Target, the ECF subfamily sigma-24 subunit of RNA polymerase from Chlorobium (possibly just one domain of it): MTAKKREPMDLLDEIYSLGFWMTGSLKKTNELVYRTYQKLDSSASEIRVIKTFRDVYYDLFSLDDVTCREKASCFPDENLLVLLRQQETDRKMSVLFSEICGLKHRAISMIIGKPLDTVRLMLSSGRKSIADGLLVILTWIEPSLII

Starting design, a 75-residue minibinder: SERARRRIRAVEQVADEHPEFRPAADEIARDLRRILREYGGDEAELRRRAVDVLEKNMSPLLKYGPKIVAALAAQ

Backbone model:
């Protein structure tokens, strides 16, 4: 028997974890996961499931540029702000796809639409950025225990 | 502090419910405690070593983080 194909629902834990780390909100995660699976049938490959997750994330959350602009924290140059946010989002996703889903560089390159060399750099710098964020979360423990 | 105790309790609850997470949880705690014991006053070095420990264990932390947060919220 050749390798057993995973069903899309076998990835549910991974997709939920992706949603959590991308949104920081259990409520937003539930919506993101629900909408992702609404767009899939039982024949979807692992890469298709994860690509769909990314597409749904961008549909739900990257369209808040107007709200960001009105919050006075927006950059004066909206095109630059959009580009920086997309780069940061895809860098974070590339690490999460690798660490949570076990995707190899080539699969991540296919999903994000960037060359392999770019993905390699995104993973290197992105891992450090995420580890810094994890340190902040974990240092809610008393300094005498960790930092 | 109460905040720190809640996080420890949530991590322990997840490790109890998911034995496969226990080794990572124990390694992180052991390594961070060792780094703290060896701390000689260089805060930047302390931070760097701590980040390395978390990066080494990134996969289990990312996989079980949502469950840790859910356990914390249920307290």
């Amino acid at each position: 028997m050749t390798a057993k194909k995973r069903e899309p629902m076998d990835l549910l834990d991974e997709i939920y974890s992706l949603g959590f780390w991308m949104t920081g909100s259990l409520k937003k995660t539930n919506e993101l996961v629900y909408r992702t699976y609404q767009k899939l049938d039982s024949s979807a490959s692992e890469i298709r499931v994860i690509k769909t997750f990314r597409d749904v994330y961008y549909d739900l959350f990257s369209l808040d540029d107007v709200t960001c602009r009105e919050k006075a924290s927006c950059f004066p140059d909206e095109n630059l702000l959009v580009l920086l946010r997309q780069q940061e989002t895809d860098r974070k996703m590339s690490v999460l796809f690798s660490e949570i889903c076990g995707l190899k560089h080539r699969a991540i390159s296919m999903i994000i639409g960037k060359p392999l060399d770019t993905v390699r750099l995104m993973l290197s710098s992105g891992r450090k950025s995420i580890a810094d964020g994890l340190l902040v979360i974990l240092t809610w423990i008393e300094p005498s225990l960790i930092i | 502090s109460e905040r720190a105790r809640r996080r420890i309790r949530a991590v322990e609850q997840v490790a109890d419910e998911h034995p496969e997470f226990r080794p990572a949880a124990d390694e992180i705690a052991r390594d961070l405690r060792r780094i703290l014991r060896e701390y000689g006053g260089d805060e930047a070095e302390l931070r760097r070593r701590a980040v390395d420990v978390l990066e080494k264990n990134m996969s289990p932390l990312l996989k079980y983080g949502p469950k840790i947060v859910a356990a914390l919220a249920a307290q």

The site was mostly helical and hydrophobic. The binder's helix 3 ran across target A131, L134, L135 and L138 to a patch formed by Y16, F20, W21, L96, I100 and I130, with target R127 and K128 offering positive charge along the way. Binder helix 1 reached target W140, and helix 2 met the target's C-terminal loop. All the structures here, and every gain, loss or tie, were computed rather than measured. Each step was compared with the parent, meaning the best design up to that point.

The first step was E55P, and here's the deal: it was predicted to bind worse. Binder E55, in helix 3, had formed salt bridges with target R127 and K128 and touched A131. Proline kept no lasting contact, and the binder shifted. Losing the charge and putting proline inside a helix could both have hurt. The starting design stayed the parent.

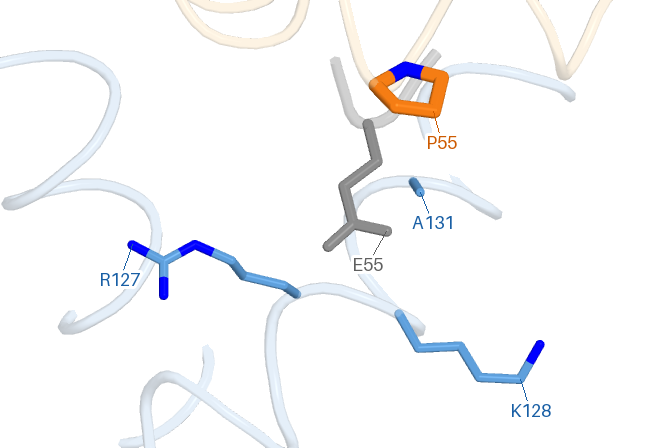
E55P near target R127, K128 and A131, with the old side chain gray, the new one orange and target residues blue. Only one of the repeated predictions is pictured each time, with dashes for its possible hydrogen bonds; the text goes by what most predictions agree on, which may be fewer bonds.

In silico, R7Q, V51N and M58V together lowered affinity sharply. Binder R7 had rested against target W140, V51 against A131 and L135, and M58 against E99, R127, I130 and A131. The variant could not be placed reliably, so there were no new contacts to read. Shorter or more polar side chains plausibly covered the site less well, but no single edit could be blamed, and the set was dropped.

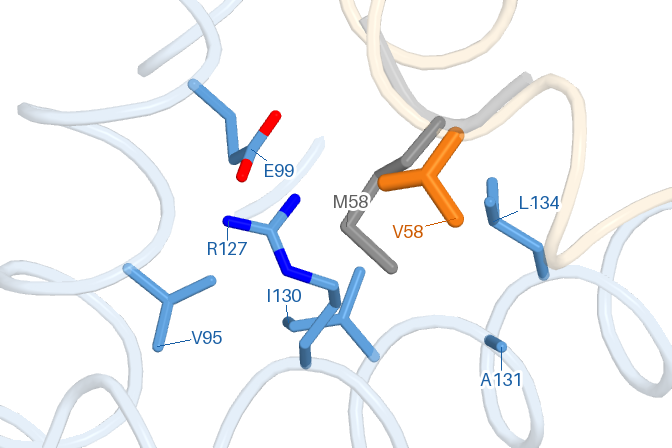
M58V with target V95, E99, R127, I130, A131 and L134.

With L54A, the binder was expected to bind far more avidly. The helix 3 leucine had contacted target L134, L135 and L138, whereas alanine sat against A131 and L134. Binder R7 gained a hydrogen bond to the target V136 backbone and binder L32 reached target L138, although the salt bridge from binder E55 to target R127 went. The smaller side chain may have let the helices settle closer together. This variant became the parent.

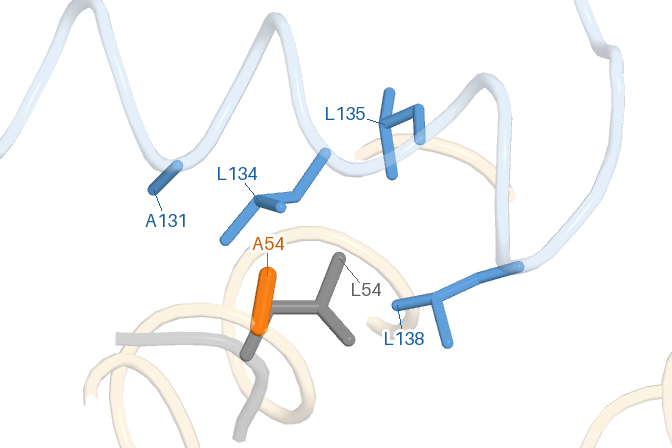
L54A facing target A131, L134, L135 and L138.

As a variant of that parent, A25L was a weaker predicted binder and was set aside. Neither alanine nor leucine at this helix 2 position kept in touch with the target, so the contacts did not explain the drop.

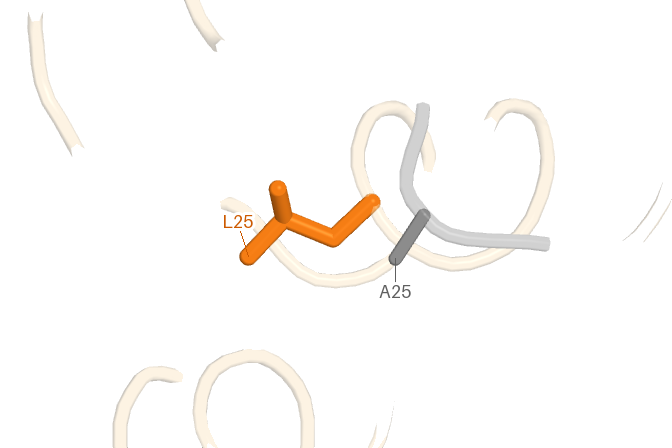
A25L, with no target residue near enough to draw.

Next came E43P, which was modelled to bind about the same. Binder E43, near the start of helix 3, had leaned on target I141, and proline only grazed it. Proline is often tolerated in a helix's first turn, which may be why it cost so little. The parent was unchanged.

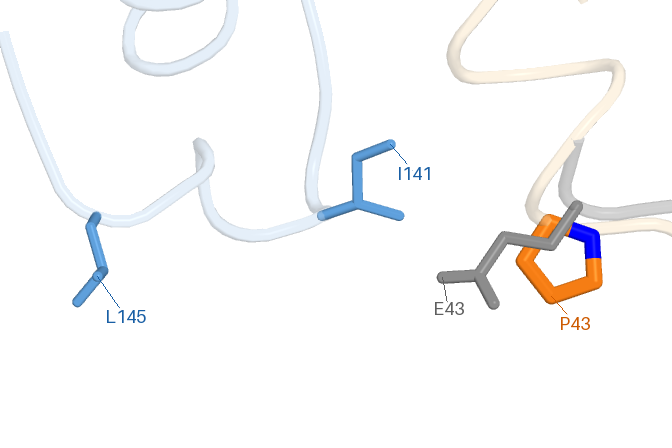
E43P beside target I141 and L145.

Combining A25L, E43P and L72Y raised the computed affinity. In a shifted pose, binder L25 now met target I141, P43 lost the glutamate's contact with it, and Y72, late in helix 3, lay against target W140, which the leucine had not engaged. Binder I8, V11 and I28 also picked up target P143, W140 and I141, respectively, while binder R3 and R7 gave up contacts.

The earlier single edits made L72Y a tempting explanation, since a tyrosine ring suits a tryptophan neighbour. It was never tried alone, though, and the edits may have depended on each other. All three were carried forward.

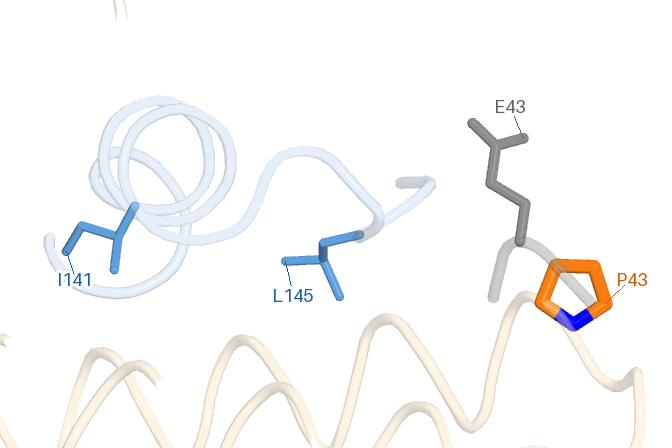
E43P, one of the combined edits, with target I141 and L145.

With Y72P, the binder was predicted to hold the target less avidly. Proline gave up the tyrosine's contact with target W140, and binder V11 and L25 came away from target W140 and I141. That fitted a useful role for the ring, although proline may also have disturbed the end of helix 3. Y72 stayed.

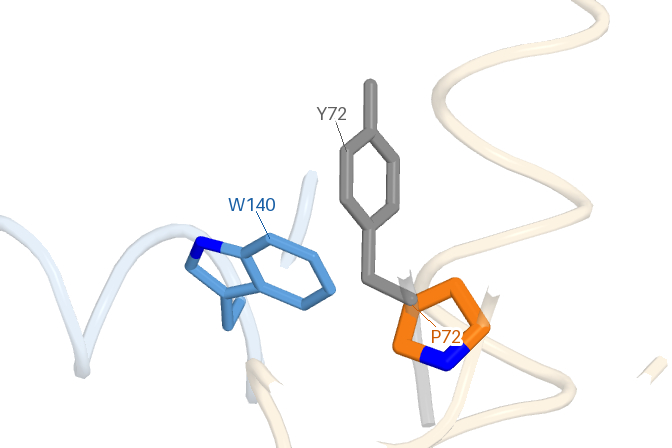
Y72P next to target W140.

Relative to the parent, V51A was a far weaker binder in the prediction. Binder V51 in helix 3 had sat against target L135, which alanine hardly reached. Binder L36 also lost target E142, and binder R47 lost its salt bridge to target D132. The valine's nonpolar bulk apparently helped seat this stretch of helix, and it was retained.

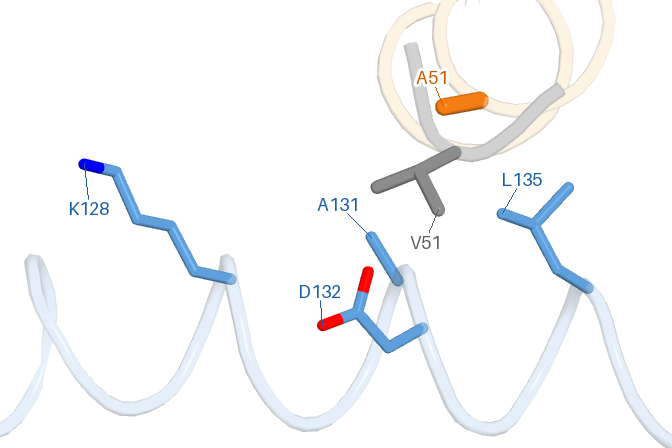
V51A with target K128, A131, D132 and L135.

As for the variant with R47W, K63L and P66L, it was predicted to bind far worse. Along helix 3, binder R47 had paired with target D132 and touched L135 and I147, K63 had met target I100, and P66 had nestled among target Y16, S17, F20 and W21. No trustworthy arrangement emerged afterwards. The lost salt bridge or crowding by larger side chains could have been responsible, but the effects could not be separated. None of these edits was kept.

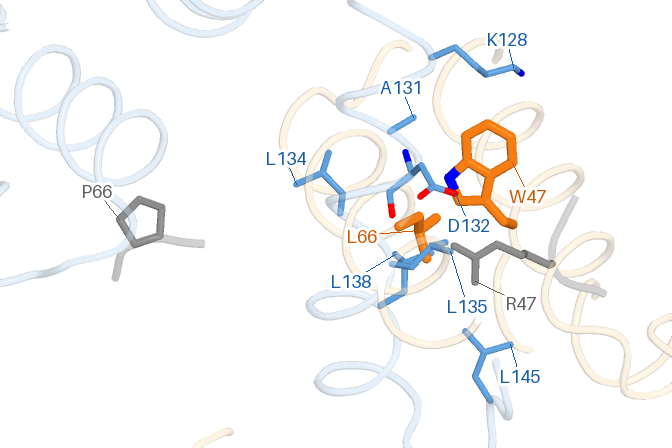
P66L and R47W, with the variant laid onto the parent's pose and target K128, A131, D132, L134, L135, L138 and L145 drawn.

In silico, L62Y cut affinity by a large margin. Binder L62 in helix 3 had been surrounded by target W21, L96, E99, I100, I130 and L134, with its backbone hydrogen bonded to W21. With tyrosine, the binder's placement became uncertain. My reading is that this mostly nonpolar pocket fitted leucine and had little room for a rigid ring with a hydroxyl. The parent kept L62.

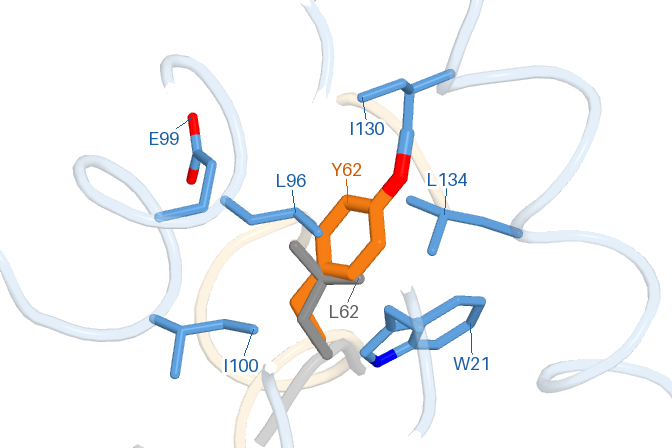
L62Y among target W21, L96, E99, I100, I130 and L134.

With R7I, the binder was expected to bind much less avidly. Binder R7 in helix 1 had lain against target W140, but isoleucine met L138 in an altered pose. Despite some new contacts, binder I8, V11 and L25 lost target P143, W140 and I141. Arginine's long chain and flat charged tip suit a tryptophan face, and a short branched residue probably could not stand in for them. The edit was dropped.

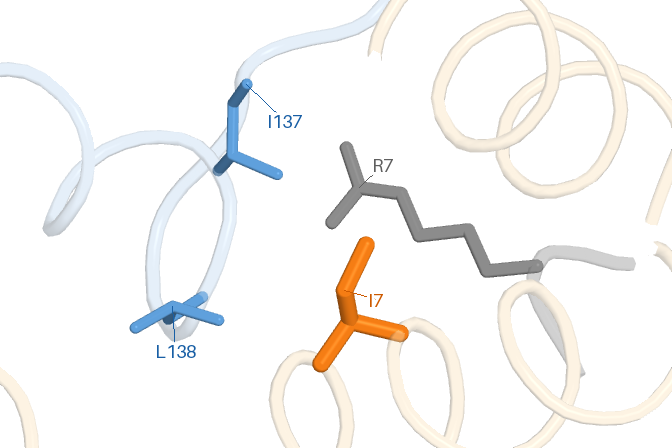
R7I near target I137 and L138, with the old binder laid onto the new pose.

Against the same parent, L32F, M58E and K63H made a far weaker predicted binder. Binder L32 in helix 2 had contacted target L138, E142 and L145, while in helix 3 M58 had met target E99, R127, I130 and A131, and K63 target I100. The variant had no dependable pose. A glutamate tucked beside target E99 could have been repelled, but this step did not isolate that edit. The parent stood.

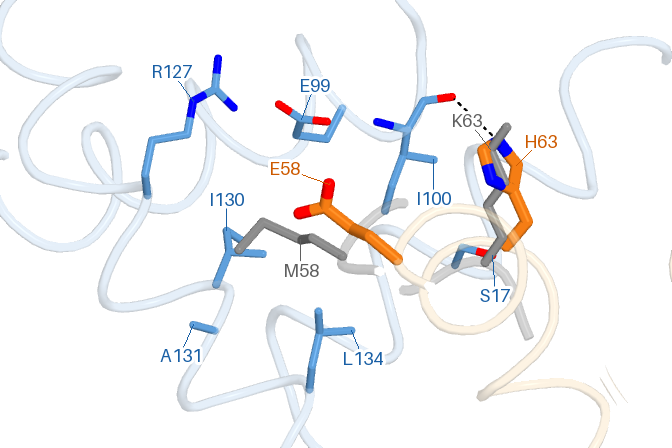
M58E and K63H with target S17, E99, I100, R127, I130, A131 and L134.

Here's how I8Q went: it was predicted to bind better. Binder I8 in helix 1 had touched target P143. Glutamine kept that contact and added a hydrogen bond to the backbone of target I141. Elsewhere, binder V53 gained target L138 and binder R33 lost a salt bridge to target E142. Backbone groups are often left unpaired where a helix gives way to a loop, as the target's did here, so an amide plausibly suited the spot. I8Q joined the parent.

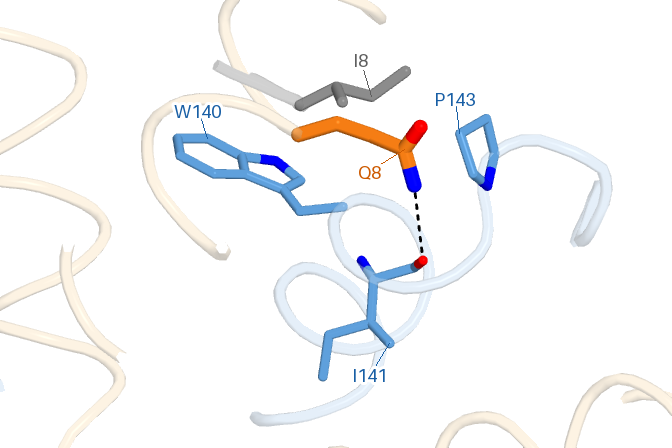
I8Q beside target W140, I141 and P143.

M58P lowered the computed affinity. The methionine had spanned target E99, R127, I130 and A131, while proline reached only E99, and the salt bridge from binder D52 to target K128 went too. Shorter reach and strain in the middle of helix 3 were both likely costs, and M58 was retained.

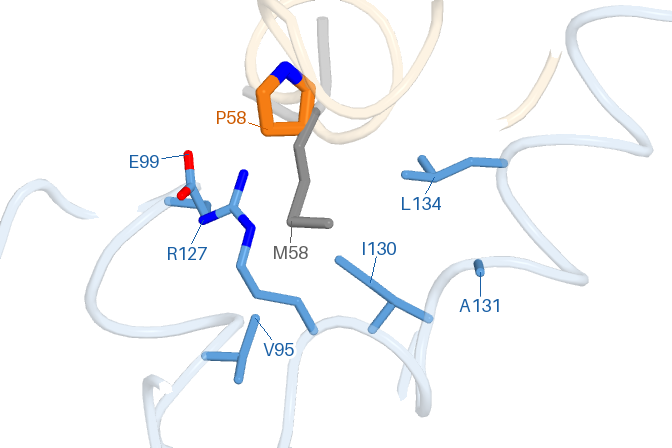
M58P facing target V95, E99, R127, I130, A131 and L134.

With L32A, the binder was expected to bind much as before. Alanine kept target E142 but gave up the leucine's contacts with L138 and L145, and binder L61 also left target L138. Binder I35 picked up target L145, which may have partly compensated. The edit was not carried forward.

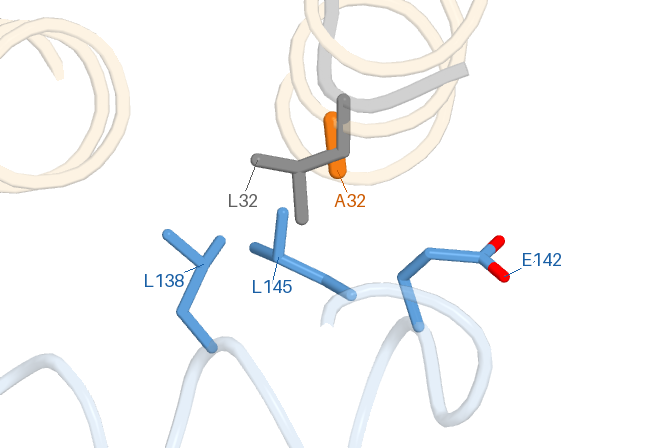
L32A with target L138, E142 and L145.

As a variant of the parent, N57Y was modelled as an about equally effective binder. Neither residue at this helix 3 position engaged the target consistently, so the ring presumably had little to work with. Binder R47 gained a contact with target I147, but the parent stayed as it was.

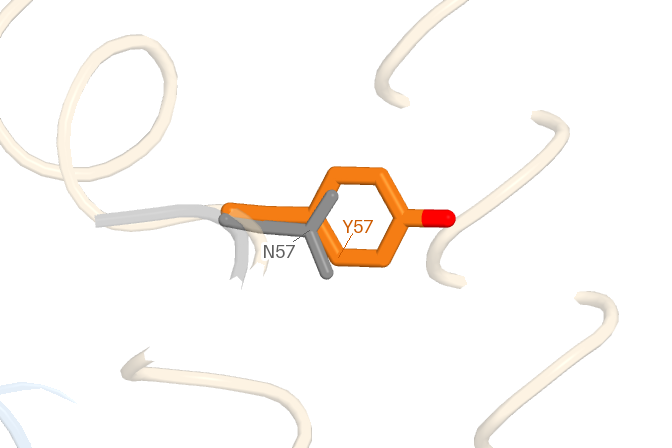
N57Y, with no target residue in drawing range.

The story with V69Y was that predicted binding stayed about level. Binder V69, late in helix 3, had touched target F20 and W140, and tyrosine kept these while adding I137. There seemed to be room for a ring but no clear reward for it, so valine remained.

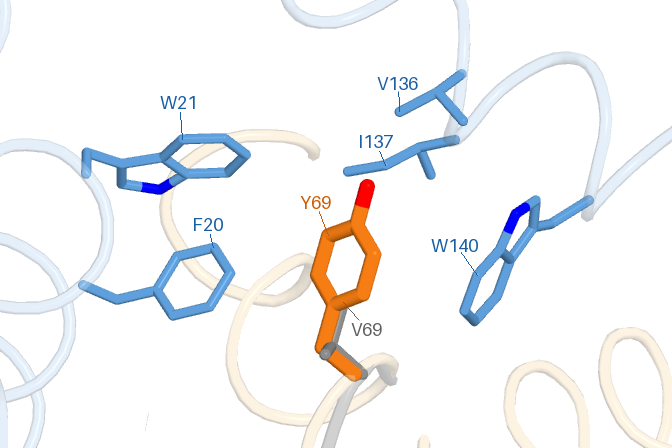
V69Y among target F20, W21, V136, I137 and W140.

In silico, P66V left affinity essentially unaltered. Valine held the proline's contacts with target Y16, S17 and F20 but lost W21, while the backbone of binder L62 gained a hydrogen bond to target S17. Either compact nonpolar residue apparently fitted this aromatic patch, and the parent kept proline.

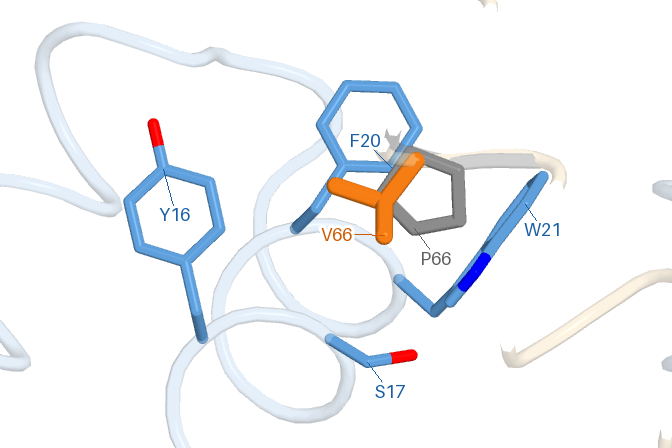
P66V against target Y16, S17, F20 and W21.

The best design overall carried I8Q, A25L, E43P, L54A and L72Y, and it was predicted to bind far better than the start, with a confidently modelled interface.

Final sequence: SERARRRQRAVEQVADEHPEFRPALDEIARDLRRILREYGGDPAELRRRAVDVAEKNMSPLLKYGPKIVAAYAAQ

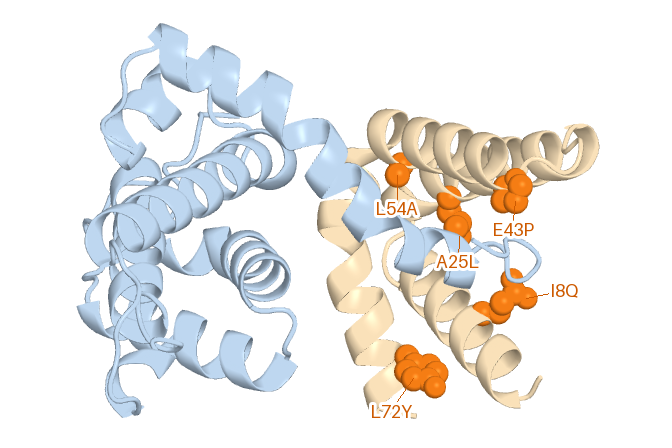
The whole final complex, with the target pale blue, the binder pale orange and side chains that differ from the start as orange spheres.

For this target, the predictions favored a closely fitted, largely nonpolar face on binder helix 3. That meant leucine at 62 in the pocket around target W21 and I100, a long flexible methionine at 58, valine at 51 against target L135, and a small alanine at 54 opposite target A131. Proline or valine served at 66. Around this core, the best design paired binder R47 with target D132, D52 with K128, E55 with R127 and K128, and K67 with D13, though only E55 among these was edited alone.

The predictions also favored enclosing target W140 and I141, with binder R7, V11 and Y72 around the tryptophan, L25 and I28 against the isoleucine, and glutamine at 8 bonding to its backbone. L25 was favored only in combination with P43 and Y72. Binder positions 32, 57 and 69 tolerated the single edits tried. The things to avoid, going by the predictions, were tyrosine at 62, alanine at 51, isoleucine at 7, a return to leucine at 54, and proline at 55, 58 or 72.